A binder for this site on ubiquitinyl hydrolase 1, from Spiruromorpha, has to satisfy several kinds of chemistry at once. The target presents strands whose backbones need hydrogen-bond partners, hydrophobic side chains that need cover, and charges of both signs around the edges.

Target sequence: MKKQEASLCAQHALNMLLQGSYFTAADLAEIASDVDRREGSVMNVRDAISQNMDDSGFFSVQVIAEALKVFGLELVSLSSPRATSYRDNPTQGRAYICNLDEHWFTVRRLGFQWFALNSLLPTPRLISDTYLSLYFAQLINEGLVGQV

Starting minibinder, 93 residues: HKRKVSIYLIEDEGEGLFSQPRVLRDQVNIVIQTLQGGNFEQAYEVIKNVVENYPKDTARDFVEDVFSEIEKKKVKVSEEDMRKIEELYGLVQ

Folding the sequences together gives this model.
């Protein structure tokens, strides 16, 4: 993925999740630097490789998590035991953020409908309540296919 | 070829963003983005959902906002498609 496209997808996913223009790529880069400082306090900065962004502009889940703390929001991995009921029925949640091959996008409920809000799609994609579980299962299956 | 997937639930820790009342403005924005991408069928389904699930006065204001944004942003919508939206508008007069 081109550097500009990578940094735009994290910004896009966050701003679509929040439904406003809250973050720029520069804001996320600053957050990544702050997180790197905290994680790398015991490492030589010259020899350390950032875990929170790369040359393509990719941002780690830790950067996403830090950005969302400002809004009182927390990320919980859907694979976590805490999220079991949400895996079974994802319409119980209000929003999800997804990473597919280092591409961030948002799946969020707005009113009574669910949307995939993805910078690579030409429009928001409407997802019915009954299809939301299948949508996530298909995403996970695509990622699991070929892992072996 | 392998593809990596991670999905994260977003939880509100209390008085967070999800309790803010901005739902219909966001839906106007989604309709406009969807129309700009050429997907009238999906935009129509969003409008219909609002018309069906909100009080008539609220839904009427929503559809009027959609019309206003179409004009302001010069969104290209065919005469046939505009008539379908107008039909939904008629249900909330």
């Amino acid at each position: 993925m081109k550097k500009q496209e990578a940094s735009l997808c994290a910004q896009h996913a966050l701003n679509m999740l929040l439904q406003g223009s809250y973050f720029t790529a520069a804001d996320l880069a600053e957050i990544a630097s702050d997180v790197d400082r905290r994680e790398g306090s015991v490492m030589n900065v010259r020899d350390a490789i950032s875990q929170n962004m790369d040359d393509s502009g990719f941002f780690s889940v830790q950067v996403i998590a830090e950005a969302l703390k400002v809004f009182g929001l927390e990320l919980v991995s859907l694979s976590s035991p805490r999220a079991t009921s949400y895996r079974d029925n994802p319409t119980q949640g209000r929003a999800y953020i997804c990473n597919l091959d280092e591409h961030w996008f948002t799946v969020r409920r707005l009113g009574f409908q669910w949307f995939a809000l993805n910078s690579l799609l030409p429009t928001p994609r409407l997802i019915s309540d009954t299809y939301l579980s299948l949508y996530f299962a298909q995403l996970i299956n695509e990622g699991l296919v070929g892992q072996v | 070829h392998k593809r990596k997937v991670s999905i994260y639930l977003i939880e509100d820790e209390g008085e967070g963003l999800f309790s803010q009342p901005r739902v219909l403005r966001d839906q106007v924005n989604i309709v406009i983005q969807t129309l700009q991408g050429g997907n009238f069928e999906q935009a129509y389904e969003v409008i219909k959902n609002v018309v069906e699930n909100y009080p008539k006065d609220t839904a009427r204001d929503f559809v009027e906002d959609v019309f206003s944004e179409i004009e302001k942003k010069k969104v290209k919508v065919s005469e046939e498609d505009m008539r379908k939206i107008e039909e939904l508008y008629g249900l909330v007069q």

The starting design lays a strand between target strands and sets two helices against a neighboring surface. All structures and binding outcomes here are computed predictions, not measurements. Each variant makes one substitution in the binder and is compared with the working design, the best one so far.

## Position 26: glutamate

What does a longer acid do in the first helix? D26E makes no appreciable difference in silico. The binder's D26 rests against target Q19, and glutamate keeps that contact while reaching target L110 and forming a salt bridge with R108. Elsewhere, binder R3 loses its salt bridge to target E142, which may offset the gain. The starting design stays in place.

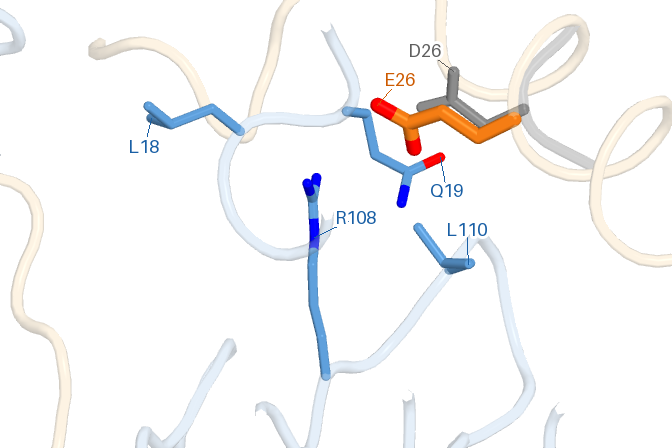
D26E with the old side chain in gray, the new one in orange and target L18, Q19, R108 and L110 in blue. Here and below, any dashes link polar atoms that lie close in one sampled model; the text follows the consensus of the predictions, so the two can differ.

## Position 13: arginine

How does a charge reversal just past the strand fare? E13R is computed to be favorable. The binder's loop glutamate sits close to target E74, one negative charge beside another. Arginine forms a salt bridge with E74 and preserves the backbone hydrogen bond to target G72. Replacing repulsion with attraction is the likely benefit, and E13R enters the working design.

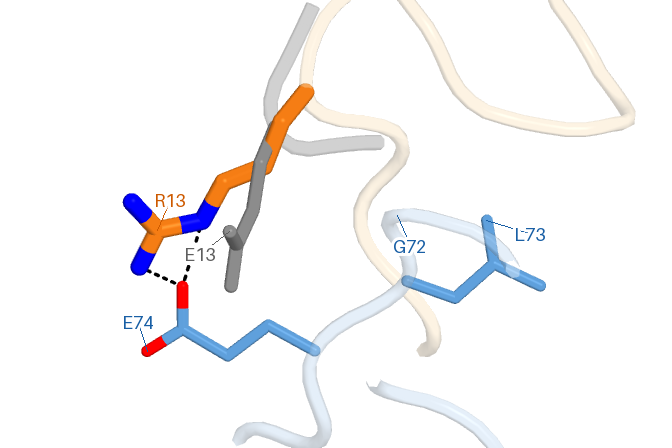
E13R beside target G72, L73 and E74.

## Position 9: isoleucine

Does it matter where a strand side chain branches? L9I leaves predicted binding about the same and is not kept. Both residues lie against target V76, Y86 and Y96 and share a backbone hydrogen bond with V76. Isoleucine also reaches target L78, and binder E11 gains a hydrogen bond to target Y86, but these additions bring no clear advantage.

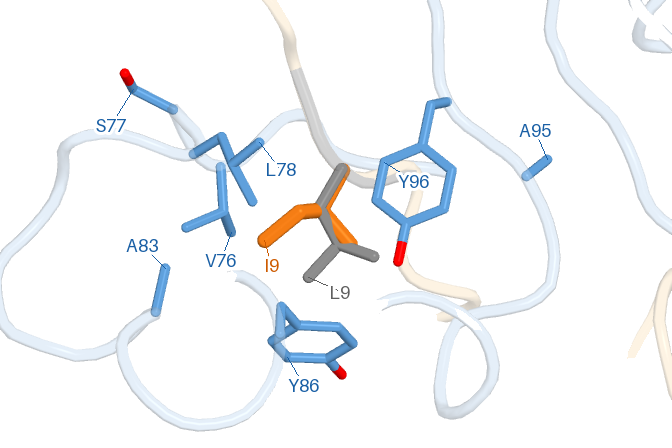
L9I among target V76, L78, Y86, Y96 and their neighbors.

## Position 42: histidine

Can a polar ring stand in for an amide in the second helix? Q42H underperforms in silico and is dropped. The binder's glutamine hydrogen-bonds to the backbone of target P124 and L126 and lies along R125 and L126. Histidine retains only the contact with L126. Its shorter, stiffer side chain probably cannot place a polar group where the target backbone needs one.

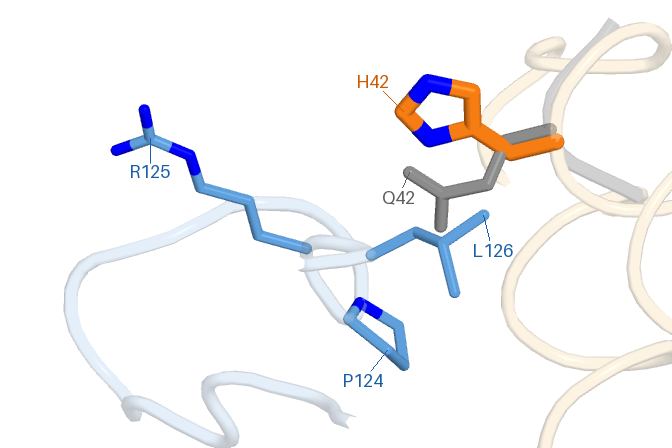
Q42H next to target P124, R125 and L126.

## Position 53: glutamine

What happens when an amide is extended by one carbon? N53Q is expected to hurt binding, so asparagine stays. Either residue, in the binder's second helix, leans on target F112. Farther away, binder F18 loses a backbone hydrogen bond to target R94, while binder Y8 gains contact with target V76. The local contacts do not explain the decline.

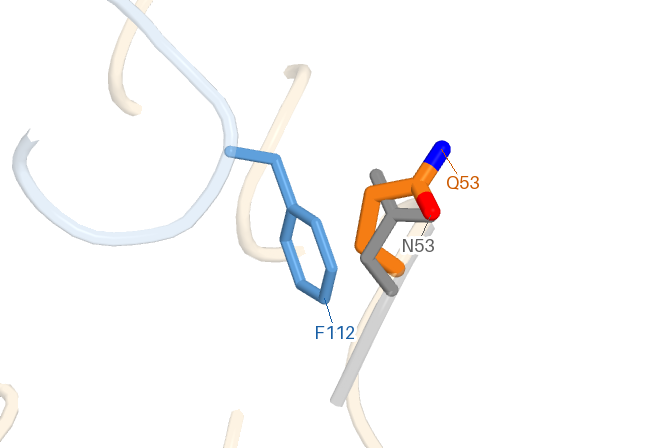
N53Q beside target F112.

## Position 17: asparagine

How does a polar residue compare with leucine in the loop after the strand? L17N is computed to be unfavorable and is set aside. The binder's L17 nestles against target L18, whereas asparagine only grazes L18 and F71. An amide is a poor match for these greasy side chains, so lost hydrophobic contact is the likely cost.

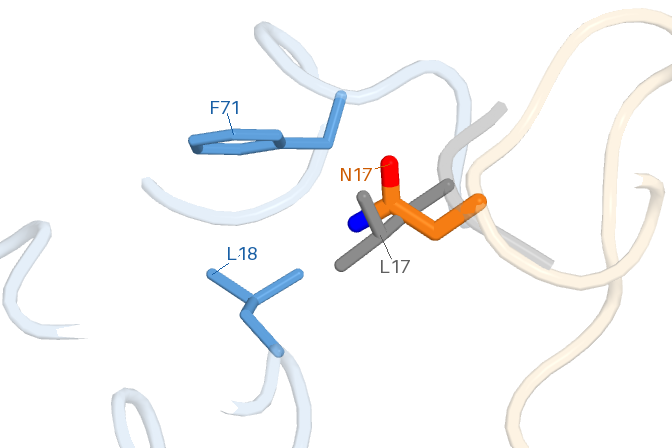
L17N near target L18 and F71.

## Position 1: arginine

Does the first residue of the chain matter? H1R performs about as well as the working design in silico and is not adopted. The binder's histidine brushes target G143 and G146, and arginine is just as loosely associated with G146 and Q147. Neither appears to offer the interface much.

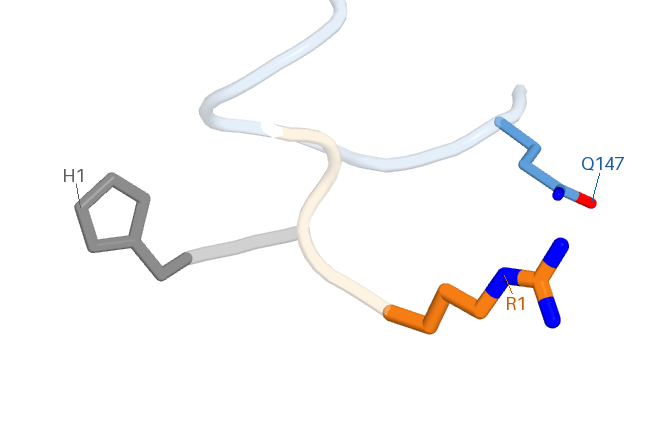
H1R near target Q147, with the old binder superimposed on the new pose.

## Position 46: tyrosine

What does an aromatic ring do in the second helix? V46Y is computed to be strongly unfavorable, and valine stays. The binder's V46 sits against target F115, but tyrosine loses that contact and merely skims target Q113.

The losses spread. Binder Q33 parts from target P124, binder Q42 from target R125, and binder R13 loses its salt bridge with target E74. The ring is plausibly too large for the space and shifts the binder on the target.

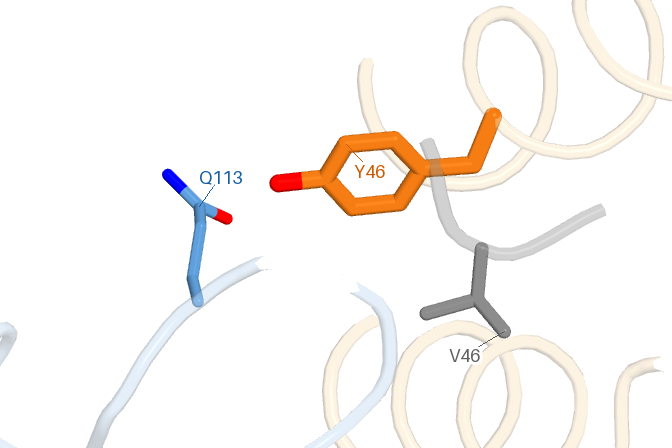
V46Y near target Q113, with the old binder superimposed on the new pose.

## Position 18: tyrosine

What difference does one hydroxyl make to a loop phenylalanine? F18Y underperforms in silico and is not carried forward. The binder's F18 fits among target L73, R94, A95 and R108, with a backbone hydrogen bond to R94. Tyrosine loses that bond and touches only R94, suggesting that the hydroxyl is hard to accommodate there. Binder L17 makes new contacts with target R108 and the target's own L17, apparently without making up the loss.

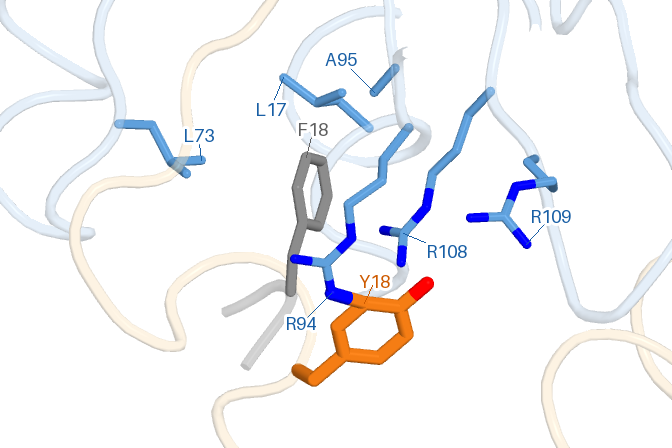
F18Y with target L17, L73, R94, A95, R108 and R109.

## Position 26: glutamate with R13 present

How does the longer acid fare now that the binder carries E13R? This time D26E is expected to hurt, and it is again left out. Aspartate already touches target Q19 and L110 in this background, so glutamate's local addition is just the salt bridge with target R108. The contacts give no clear cause for the decline, but in neither background does that bridge come with better predicted binding.

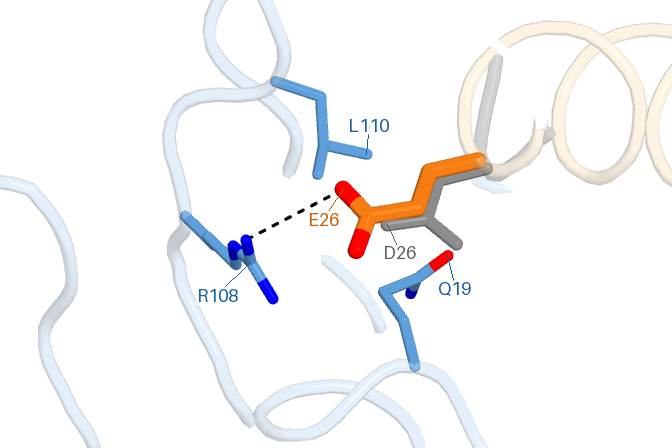
D26E in the E13R background, beside target Q19, R108 and L110.

## Position 26: serine

What about a small, neutral residue at the same spot? D26S outperforms the working design in silico. Serine keeps aspartate's contacts with target Q19 and L110 and adds a hydrogen bond to Q19. Together with the glutamate variants, this suggests that a compact hydroxyl suits the spot better than an acid, perhaps because a charge is costly to strip of water next to leucine. The working design now carries E13R/D26S.

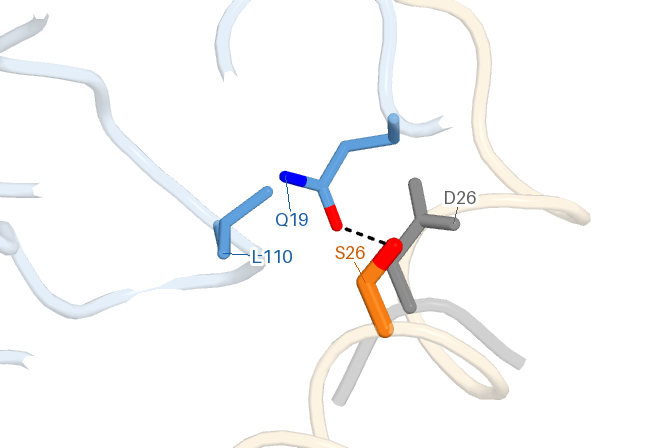
D26S beside target Q19 and L110.

## Position 42: tryptophan

How does a large aromatic compare with glutamine? Q42W is computed to be unfavorable, so glutamine remains. Tryptophan covers target R125 and L126 but gives up the hydrogen bonds to the backbone of P124 and L126. Polar contacts appear elsewhere, from binder R3 to target E142 and from binder E45 to target Q113. Since histidine sacrifices the same backbone bonds and also underperforms, those bonds are probably what makes glutamine valuable.

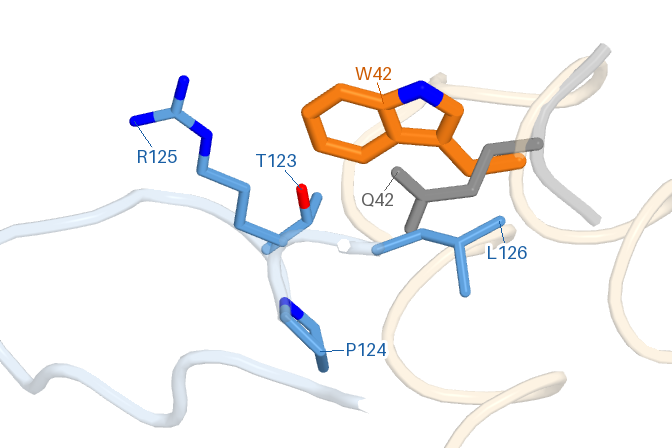
Q42W alongside target T123, P124, R125 and L126.

## Position 12: alanine

What follows from trimming an acid at the end of the strand? D12A is expected to help binding. The binder's aspartate presses against hydrophobic target L73, while alanine makes only glancing contact with G72, L73 and R94.

The adjoining loop changes partners. Binder E15 gains a salt bridge with target R94, and binder L17 a backbone hydrogen bond to target R108. In exchange, binder R13 loses its bridge to target E74, binder I10 its contact with target L75, and binder F18 its contact with target L17. The benefit may come from removing a charge beside leucine, from letting the loop resettle, or both. The working design becomes D12A/E13R/D26S.

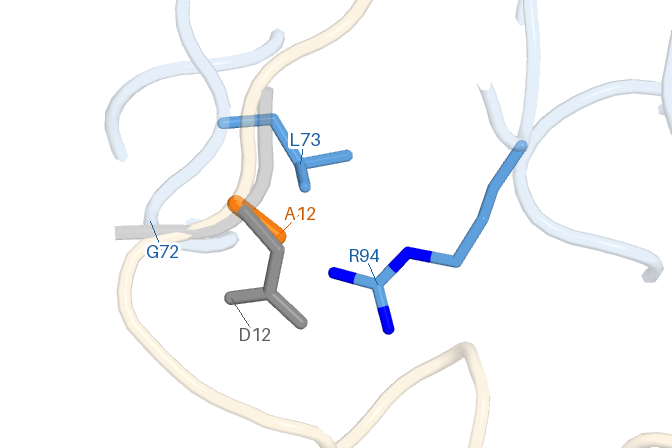
D12A near target G72, L73 and R94.

## Position 46: isoleucine

What does one more carbon do to the valine in the second helix? V46I is computed to be roughly neutral and is not kept. Isoleucine meets target F115 just as the binder's valine does. Set beside the tyrosine result, this suggests room for a slightly larger aliphatic group, though no reward for it.

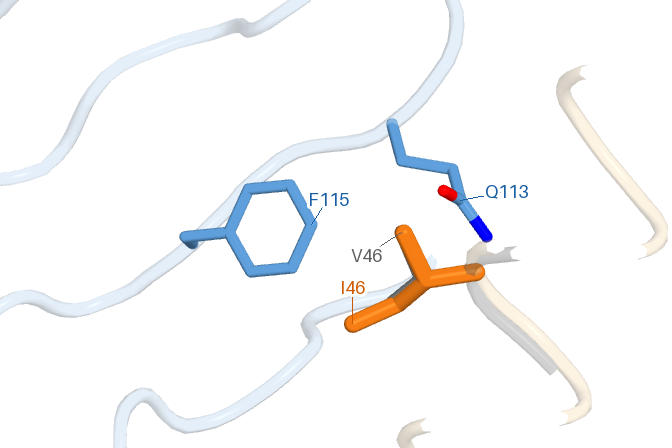
V46I beside target Q113 and F115.

## Position 2: valine

Does swapping a charge for a small hydrophobe matter near the chain's start? K2V is expected neither to help nor to hurt, and lysine stays. Neither residue in this binder loop engages the target consistently. Binder L17 loses contact with target R108, with little apparent consequence.

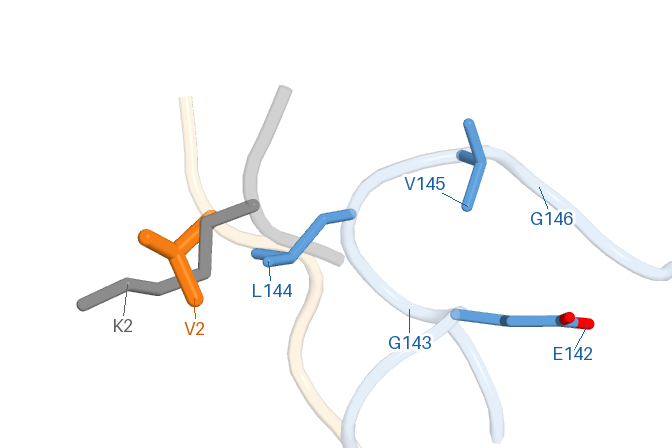
K2V near the target stretch from E142 to G146.

## Position 2: tyrosine

And an aromatic in the same place? K2Y also comes out about level in silico and is not adopted. Where the binder's lysine has no lasting partner, tyrosine only brushes target V145. With three very different side chains performing alike, this position seems to lie outside the useful interface.

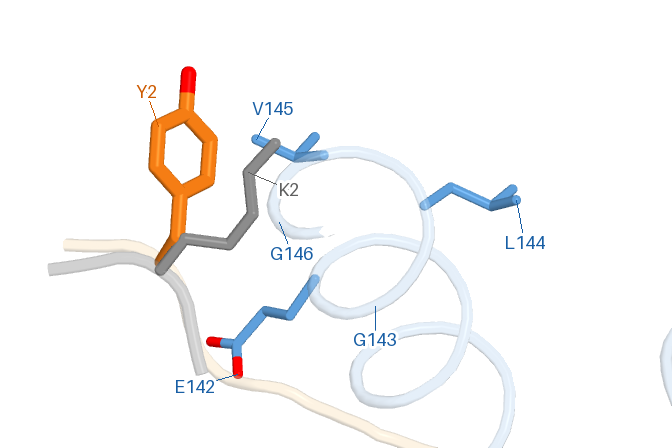
K2Y near target E142, G143, L144, V145 and G146.

## Position 10: valine

What does a smaller branched residue do within the strand? I10V produces no clear change in predicted binding, so isoleucine is retained. Valine preserves the contacts with target L17, L73, A95 and Y96 and the backbone hydrogen bond with A95, but no longer reaches I97. Binder L9 and F18 also lose side-chain contact with target V76 and R108, respectively. The remaining hydrophobic fit and strand pairing appear sufficient.

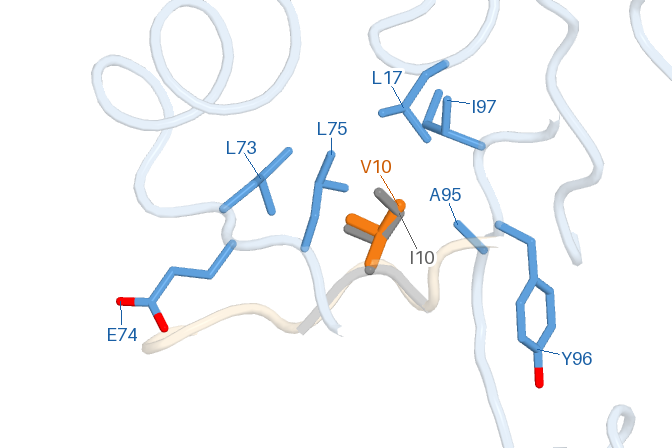
I10V among target L17, L73, A95, Y96, I97 and their neighbors.

## What this target wants

The best design overall carries D12A/E13R/D26S. It is predicted to bind far better than the starting design, with a confidently modelled interface.

Final sequence: HKRKVSIYLIEARGEGLFSQPRVLRSQVNIVIQTLQGGNFEQAYEVIKNVVENYPKDTARDFVEDVFSEIEKKKVKVSEEDMRKIEELYGLVQ

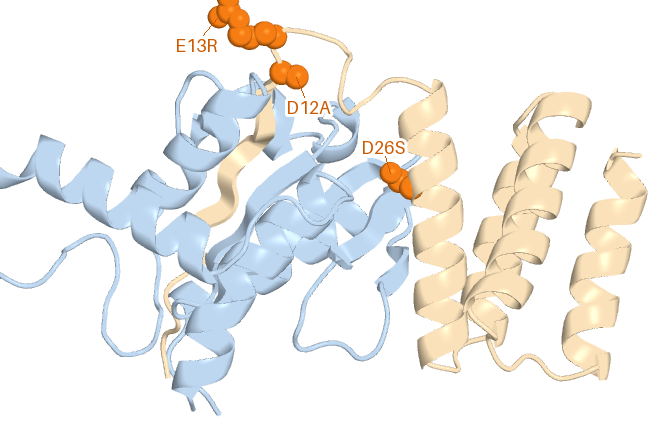
The final complex, with the target in pale blue, the binder in pale orange and the side chains that differ from the start as orange spheres.

The predictions favor an interface built on the binder's strand, whose backbone pairs with target E74, V76 and L78 on one side and A95, I97 and N99 on the other. Binder V5, I7, Y8, L9 and I10 supply hydrophobic cover. Of these, only positions 9 and 10 are varied here, and both tolerate a similar aliphatic residue.

In the following loop, the predictions favor leucine at binder position 17, against target L18, and phenylalanine at 18, against target R94, A95 and R108. In the second helix, they favor glutamine at binder position 42 for bonding to the target backbone, and valine or isoleucine at 46 against target F115. Asparagine is preferred to glutamine at 53, for unclear reasons. The substitutions tried at binder positions 1 and 2 matter little.

Each predicted improvement replaces an acid in the binder: alanine at 12, arginine at 13 and serine at 26. Neither R13's salt bridge nor S26's hydrogen bond persists in the final model, so shedding a poorly placed negative charge may matter more than the bond first gained. The predictions argue against acids at those three positions, asparagine at 17, a hydroxyl on the ring at 18, rings at 42 and, most strongly, the bulk of tyrosine at 46.